# Designing a helical minibinder against Cas2

Target, the bacterial CRISPR-associated endoribonuclease Cas2: MKPNSWRTMWVVAMFDLPVQTKAARQRYARFRKLLLENGFGQLQYSVYIRHCSSFARAQALVERIGPCAPKDGHVLFFFLTDKQYGMTREFFGPKTAHLRPKIPAQIELF

Starting binder, 93 residues: DDDDEGEEEERELIQELWSLIFEITDNIRKGDYDAKKVAELAKEAKEAEDEVEKIAGDVDEDVRELLQILLMMLASLLAMLLRGYRRARRRRR

Predicted starting complex, target first:
Amino acid sequence: MKPNSWRTMWVVAMFDLPVQTKAARQRYARFRKLLLENGFGQLQYSVYIRHCSSFARAQALVERIGPCAPKDGHVLFFFLTDKQYGMTREFFGPKTAHLRPKIPAQIELF
Amino acid sequence: DDDDEGEEEERELIQELWSLIFEITDNIRKGDYDAKKVAELAKEAKEAEDEVEKIAGDVDEDVRELLQILLMMLASLLAMLLRGYRRARRRRR
Repeated sequence: MKPNSWRTMWVVAMFDLPVQTKAARQRYARFRKLLLENGFGQLQYSVYIRHCSSFARAQALVERIGPCAPKDGHVLFFFLTDKQYGMTREFFGPKTAHLRPKIPAQIELF
Repeated sequence: DDDDEGEEEERELIQELWSLIFEITDNIRKGDYDAKKVAELAKEAKEAEDEVEKIAGDVDEDVRELLQILLMMLASLLAMLLRGYRRARRRRR
């Protein structure tokens, strides 16, 4: 089923980036910083999540950030609806509480 | 009624998939590649995939989509784990 463009969305970013060399670790750190600066929170090692107010905004975010991924790795993005995230959220432990969106959806409309 | 039993099965499978996802990421983070553990995780992931296939026709579309997303996440993380495991075995020689 395709997400409705009018529904709020959660974007999950998962990346497999090399960390064997100093240069690779630096590229990893820069991409991780880019995700954090764009409102993602760390859910688990190499797994990040962010809330977006619409599917269109989630797509725009991915189209902006995806090309910034280091060429020597792989980055995947997944989209969850609010309902799907609600089913999921109840299984997260206290360690994931910090992954709540920093910016309310109403503010993101600006 | 059967809604209660079916919904509990769905919730348990969703929980199992997330638990596997987090266990795999934790093993990747630690870099502690035990061959028995890697094989166990791969087997559990395959069993979870089979369980999803068994119920896919009987669940709501939103639940089916979530299960497919979780399977895709799981497969990607398992591939990452296996690459790390193979790398670690080469270094032990």

The starting design met the target with helices 1 and 3. The site ran from the target's strand residues Met14, Leu43 and Phe78 to a helical stretch carrying Met87, Thr88 and Phe91. Asp16, Gln44, Lys83 and Gln84 supplied polar groups.

All structures and binding outcomes here were computed, and none was measured. Each mutant was built on the best design so far and compared with it.

## The edges of helix 1

For Ile28 to Ala together with Leu67 to Phe, the predicted outcome was essentially unchanged affinity. Ala28 still lay against the target's Tyr45, as Ile had, which suggested that a large side chain was unnecessary there. Binder position 67 had no lasting target contact as either Leu or Phe. Neither edit was kept.

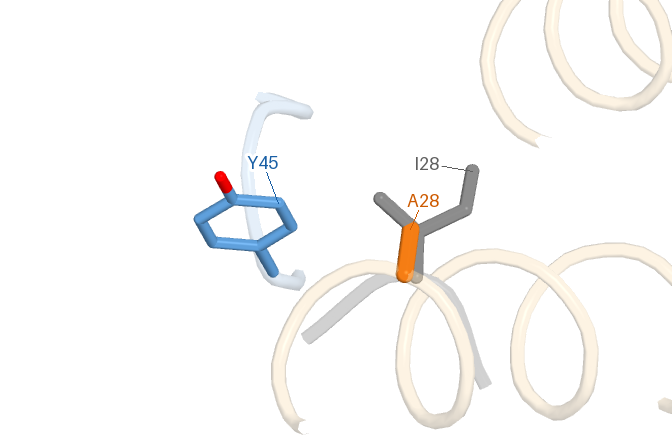
Ile28 to Ala beside the target's Tyr45, with the old side chain gray, the new one orange and target residues blue. Dashes in these pictures mark polar contacts in a single prediction; only those that persist from model to model count as bonds in the text.

Following Ser19 to Lys, the target was predicted to be bound about as well as before. Ser19 had made no consistent contact, and the longer Lys only grazed the target's Phe91. The pose shifted without evident benefit, and Ser stayed.

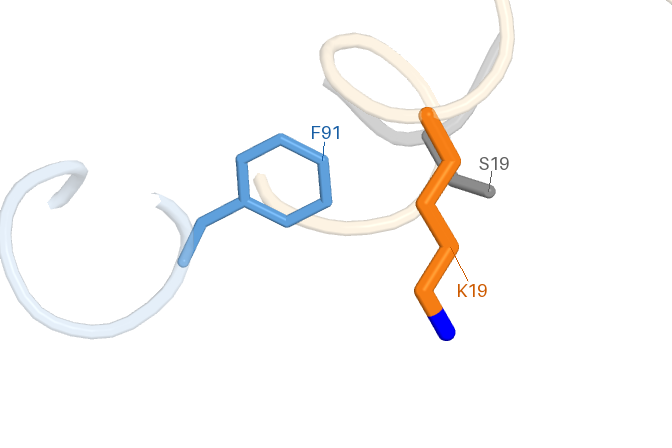
Ser19 to Lys near the target's Phe91.

## The two ends of helix 3

Bearing Gln15 to His, Asp62 to Glu and Met80 to Phe, the binder was predicted to bind more strongly. His15 rested on the target's Phe91, as Gln had. Glu62 gave up Asp's salt bridge to the target's Lys83 but still lay against that residue, kept a backbone hydrogen bond with Gln84 and added a hydrogen bond to Thr81. The binder's Phe80 retained Met's contacts with the target's Phe15 and Asp16 and also reached His74. The longer acid and the broad ring could each have helped, but their effects were not separated. All three edits were carried forward.

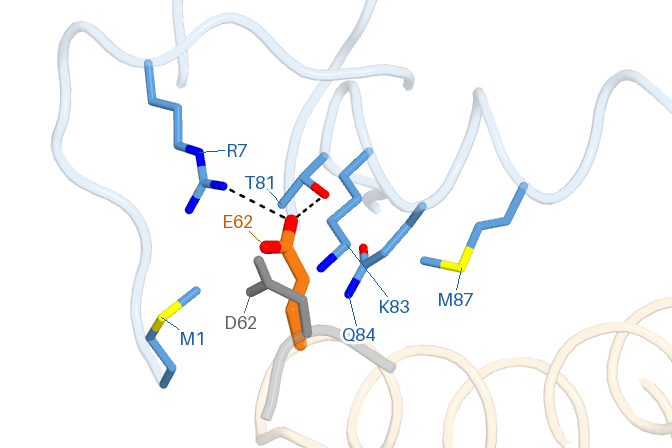
Asp62 to Glu among the target's Arg7, Thr81, Lys83, Gln84 and Met87.

Phe80 to Lys rendered the binder less potent in the prediction. Lys hydrogen-bonded to the target's Ser46 but lost the ring's packing against Phe15, Asp16 and His74. It formed no salt bridge with Asp16, so this position appeared to be better served by a nonpolar surface than by a positive charge. Phe was retained.

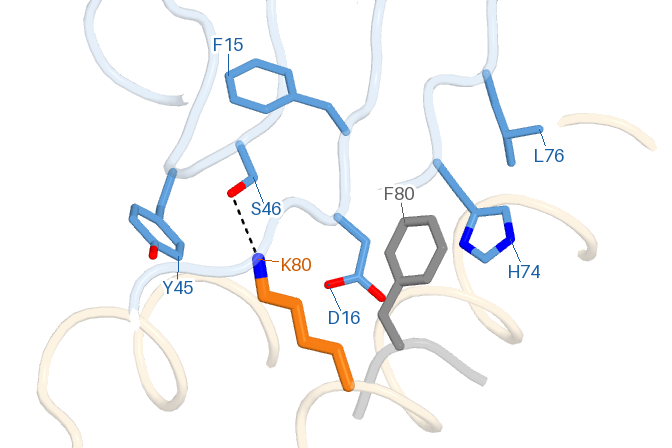
Phe80 to Lys near the target's Phe15, Asp16, Ser46 and His74.

## Around the target's Asp16, Gln44 and Tyr45

Against the best design so far, Ile28 to Lys came out ahead on predicted binding. Ile had touched only the target's Tyr45. Lys kept that contact and extended to Asp16, forming a salt bridge. A long, flexible chain with a charged tip plausibly suited a spot between an aromatic ring and an acid, though the value of the charge itself was not isolated. Lys28 was adopted.

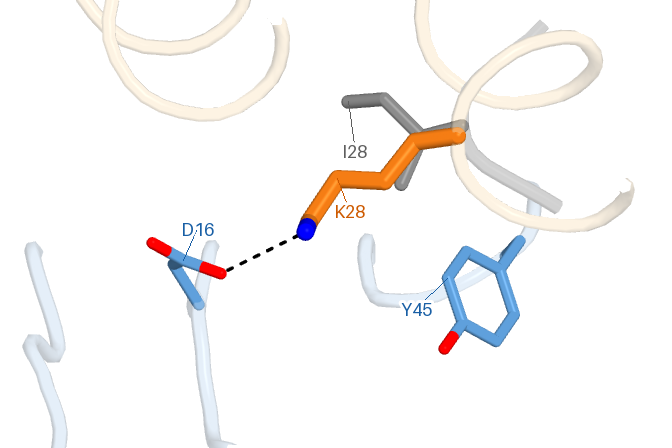
Ile28 to Lys beside the target's Asp16 and Tyr45.

The Thr25 to Leu mutant was expected to lose affinity. Thr had hydrogen-bonded to the target's Gln44 and packed against Gln44 and Tyr45, whereas Leu, which has no hydroxyl, touched Val47 instead. The binder's Lys28 also lost contact with Tyr45, and its Phe80 with Phe15. Leu probably both removed a useful polar bond and disturbed nearby packing, and it was dropped.

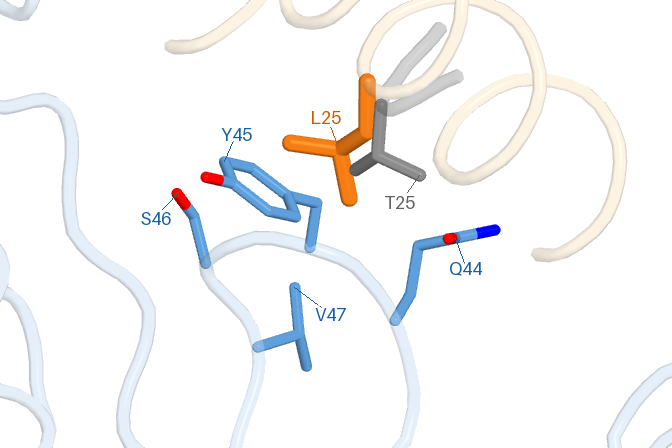
Thr25 to Leu with the target's Gln44, Tyr45, Ser46 and Val47.

For Asp26 to Tyr, the prediction was a loss of affinity. Neither side chain held a steady contact with the target. The binder's Lys28 came away from the target's Tyr45, but the contacts gave no clear explanation for the result. Asp26 stayed.

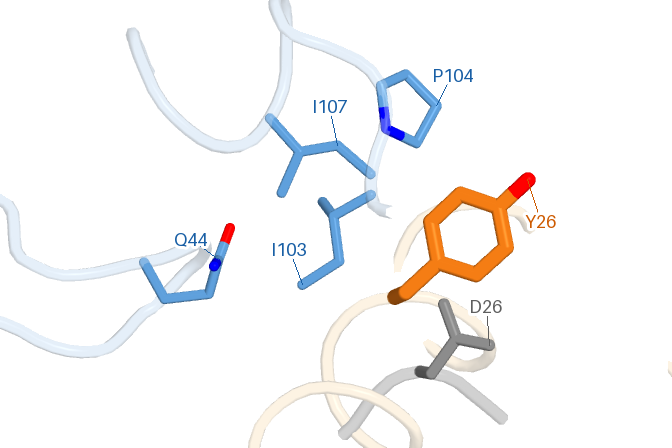
Asp26 to Tyr, shown with the target's Gln44, Ile103, Pro104 and Ile107.

Following Glu65 to Leu and Phe80 to Glu, predicted binding was far weaker. Binder position 65 only brushed the target's Gln84 before and after. Glu80 lost the ring's contacts with the target's Phe15 and His74 and set a negative charge close to Asp16, while the binder's Lys28 lost its salt bridge to that same acid. Repulsion and lost packing were the likely causes, although a contribution from Leu65 could not be excluded. Both edits were discarded.

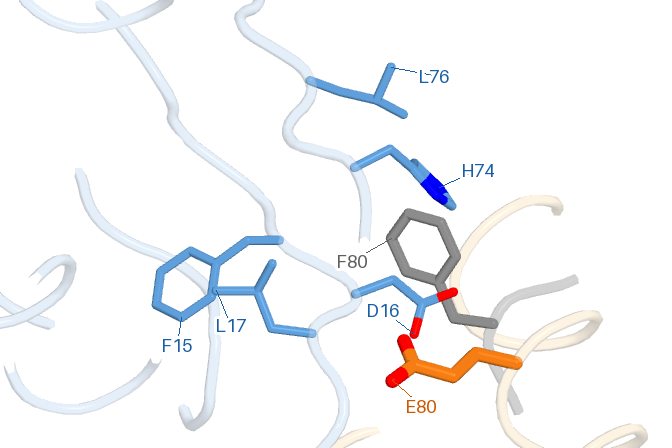
Phe80 to Glu near the target's Phe15, Asp16 and His74.

## The rim and the central strands

With Arg91 to Tyr, the binder was predicted to bind with about the same strength. Both side chains, near the binder's C-terminus, made only glancing contact with the target's Gln20. The position seemed too peripheral for the choice of charge or ring to matter, and Arg remained.

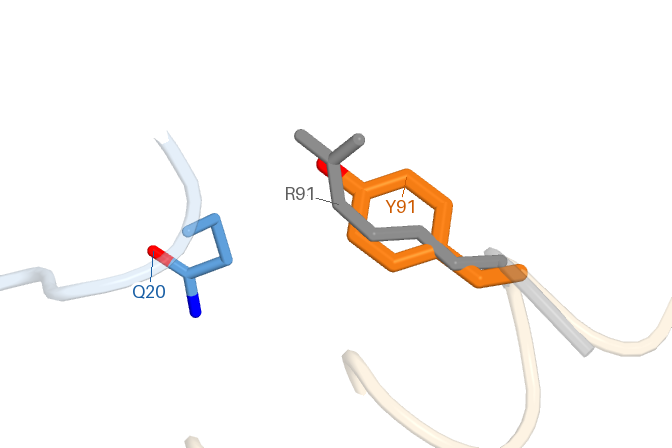
Arg91 to Tyr near the target's Gln20.

Arg29 to Gln left the binder neither more nor less potent in the prediction. Gln lay against the target's Tyr45 as Arg had, suggesting that this contact did not need a positive charge. A hydrogen bond appeared between the binder's Arg83 and the target's His74 without a net gain, and the edit was not kept.

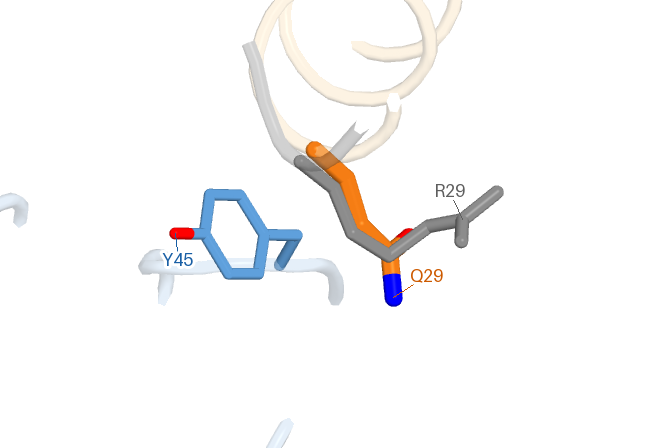
Arg29 to Gln beside the target's Tyr45.

Against the best design so far, Met73 to Trp lost heavily on predicted binding. Met had nestled against the target's Met14 and Phe78, in the middle of the site. The Trp mutant yielded no reliable pose, so its contacts could not be read. A rigid double ring was probably too bulky for a space that the slim, flexible Met could fit, and Met stayed.

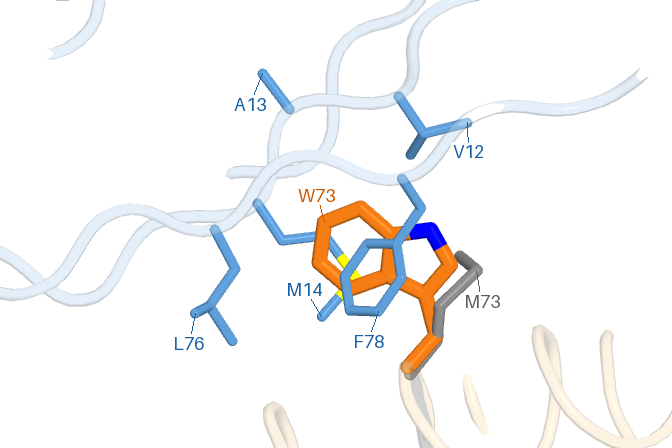
Met73 to Trp, laid onto the earlier design's pose, near the target's Val12, Met14, Leu76 and Phe78.

The mutant combining His15 to Gln and Arg91 to Ala was expected to keep about the same affinity. Gln15 packed against the target's Phe91 just as His had, and Ala91 gave up only a faint contact with the target's Gln20. This hinted that the earlier triple mutant owed more to binder positions 62 or 80 than to His15. Neither edit was taken up.

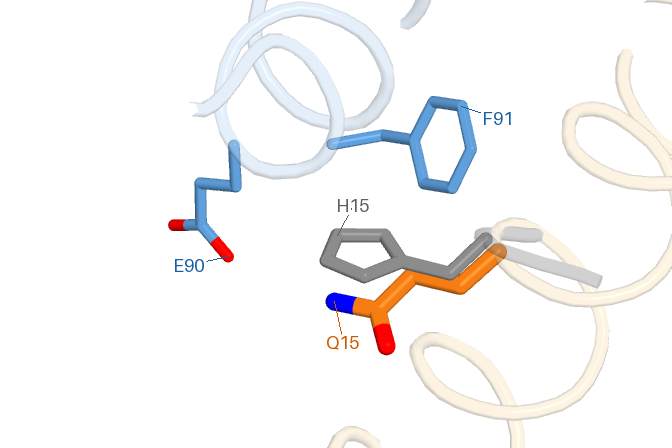
His15 to Gln near the target's Glu90 and Phe91.

For Leu77 to Ala, the predicted outcome was a gain of affinity. Leu had pressed against the target's Met14, which Ala scarcely reached. Elsewhere the binder's Arg83 gained a hydrogen bond to the target's His74, while its Thr25 and Lys28 lost some packing. The contacts alone did not account for the gain, but a smaller side chain may have let helix 3 settle more comfortably on the strands. Ala77 was carried forward.

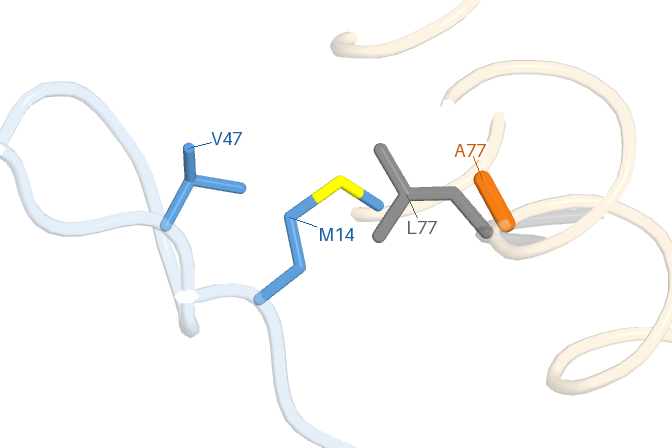
Leu77 to Ala near the target's Met14 and Val47.

Following Arg11 to Lys, Phe22 to Leu and Met73 to Val, the target was predicted to be bound far less well. Lys11 preserved Arg's salt bridge to the target's Glu90. Leu22 still touched the target's Gln44, Phe91 and Phe92, but lost Phe's packing on Leu43 and the backbone hydrogen bond with Gln44. Val73 kept contact with the target's Met14 and Phe78 and added Leu76, though its short, branched shape is less suited to a helix than Met. The two smaller hydrophobic residues were the likelier causes, but neither was tested alone. All three edits were dropped.

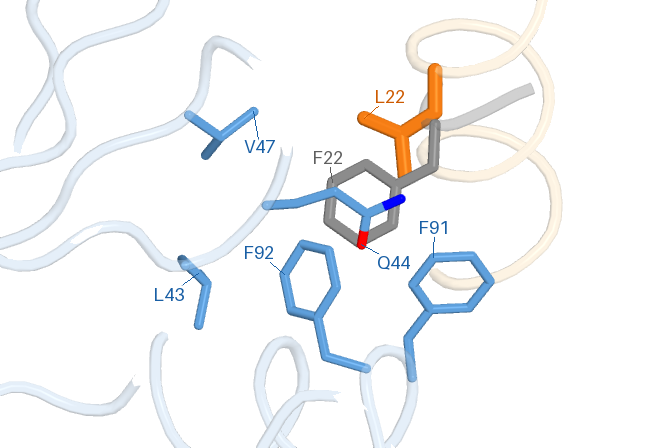
Phe22 to Leu among the target's Leu43, Gln44, Val47, Phe91 and Phe92.

## The target's 80s helix and the flanking contacts

Bearing Glu62 to Gln and Ala77 to Ser, the binder was predicted to bind less strongly. Gln62 kept the hydrogen bonds with the target's Thr81 and Gln84, but lost its packing on Gln84 and offered no negative charge to nearby Lys83. Ser77, like Ala, hardly touched the target's Met14, and the binder's Arg83 lost its bond to His74. Either the missing charge or a hydroxyl in nonpolar surroundings could have been responsible. Neither edit was kept.

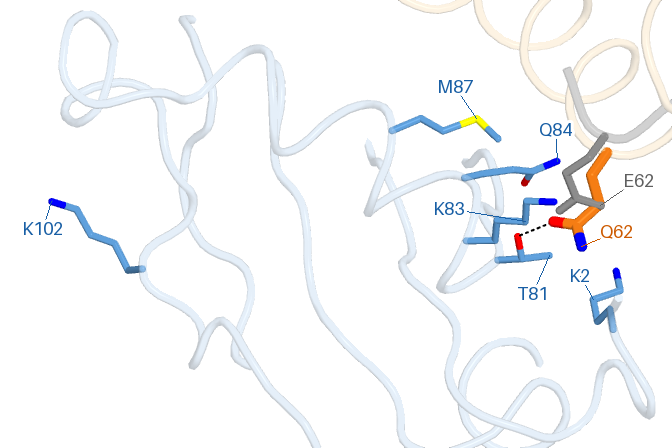
Glu62 to Gln near the target's Thr81, Lys83, Gln84 and Met87.

Leu66 to Tyr with Ser76 to Ala rendered the binder more potent in the prediction. Tyr66 kept Leu's contacts with the target's Gln84 and Met87, reached the target's Leu80 and hydrogen-bonded to Thr88. Its ring and hydroxyl appeared to suit this partly nonpolar, partly polar patch. The binder's Ala76 only skimmed the target's Leu76, much as Ser had, though Ala may have steadied the helix. Tyr offered the more visible explanation, but the edits were tested only as a pair, and both were adopted.

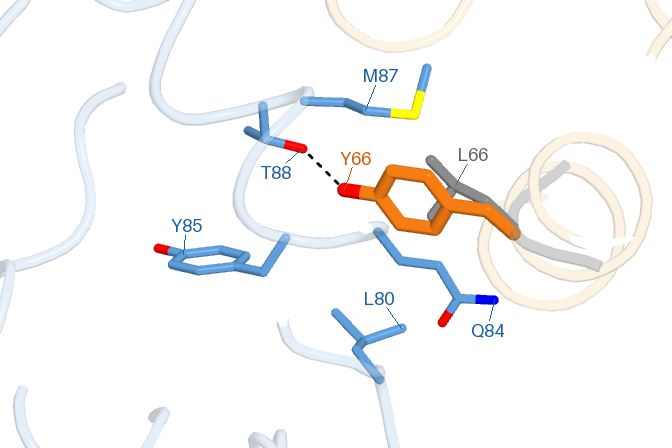
Leu66 to Tyr among the target's Leu80, Gln84, Tyr85, Met87 and Thr88.

Against the best design so far, Trp18 to Met with Glu62 to Asn fell behind on predicted binding. Trp18 had packed against the target's Leu43, Tyr85 and Thr88 and hydrogen-bonded to Thr88, whereas Met touched Thr88 and Phe92 without that bond. Glu62 had by now formed salt bridges with the target's Arg7 and Lys83, alongside its hydrogen bonds, and the shorter, neutral Asn made only faint contacts. Either loss could have mattered, and both edits were discarded.

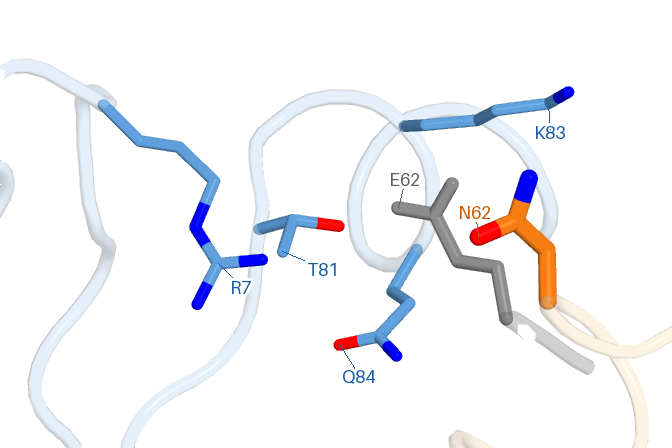
Glu62 to Asn near the target's Arg7, Thr81, Lys83 and Gln84.

The Lys28 to Leu mutant was expected to retain about the same affinity. Leu gave up the salt bridge to the target's Asp16 and packed against Tyr45 instead. Although Lys had earlier improved on Ile, its charge seemed replaceable in this later design. Lys28 stayed.

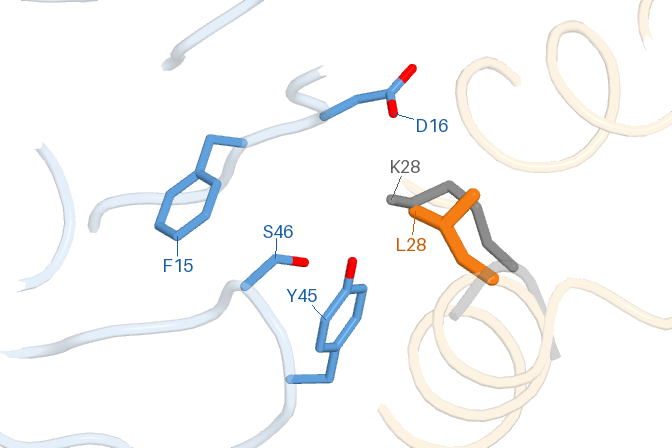
Lys28 to Leu near the target's Asp16 and Tyr45.

For Met73 to Tyr, the prediction was a large loss of affinity. As with Trp, no trustworthy pose emerged to replace Met's packing on the target's Met14 and Phe78. The two results together suggested that this space had no room for a large aromatic ring. Met was retained.

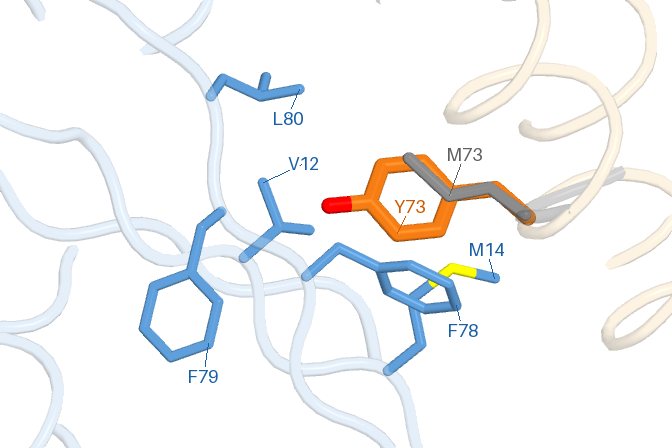
Met73 to Tyr, laid onto the earlier design's pose, near the target's Val12, Met14, Phe78 and Leu80.

## The resulting design

The best design overall carried Gln15 to His, Ile28 to Lys, Asp62 to Glu, Leu66 to Tyr, Ser76 to Ala, Leu77 to Ala and Met80 to Phe. It was predicted to bind far better than the starting design, with a confidently modelled interface.

Final sequence: DDDDEGEEEERELIHELWSLIFEITDNKRKGDYDAKKVAELAKEAKEAEDEVEKIAGDVDEEVREYLQILLMMLAAALAFLLRGYRRARRRRR

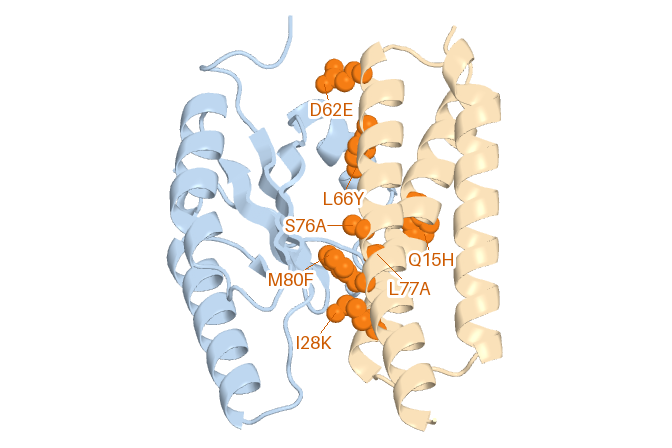
The whole final complex, with the target pale blue, the binder pale orange and the side chains that differ from the start as orange spheres.

## What the target wants from a binder

Over the target's strands, the predictions favored a close nonpolar fit: flexible Met at binder position 73 against Met14 and Phe78, small Ala at 77, and Phe at 80 against Phe15, Asp16 and His74. They disfavored Trp or Tyr at 73 and a charge of either sign at 80. Thr25, which could hydrogen-bond to the target's Gln44, was preferred to Leu, and Asp26 to Tyr for unclear reasons.

Toward the target's helix and Leu43, the favored designs had an acidic Glu at binder position 62, within reach of Arg7, Thr81 and Lys83. They also had Trp18 and Tyr66, both packing and hydrogen-bonding to the target's Thr88, and Phe22 against Leu43 and Gln44. The evidence for these four came from combined edits and was therefore less certain, but mutants that neutralized position 62 or shrank 18 or 22 were all predicted to bind worse.

At the rim, the predictions favored Lys28 over Ile, with Leu later doing about as well, and showed little preference among the residues tried at binder positions 15, 19, 29, 67 and 91.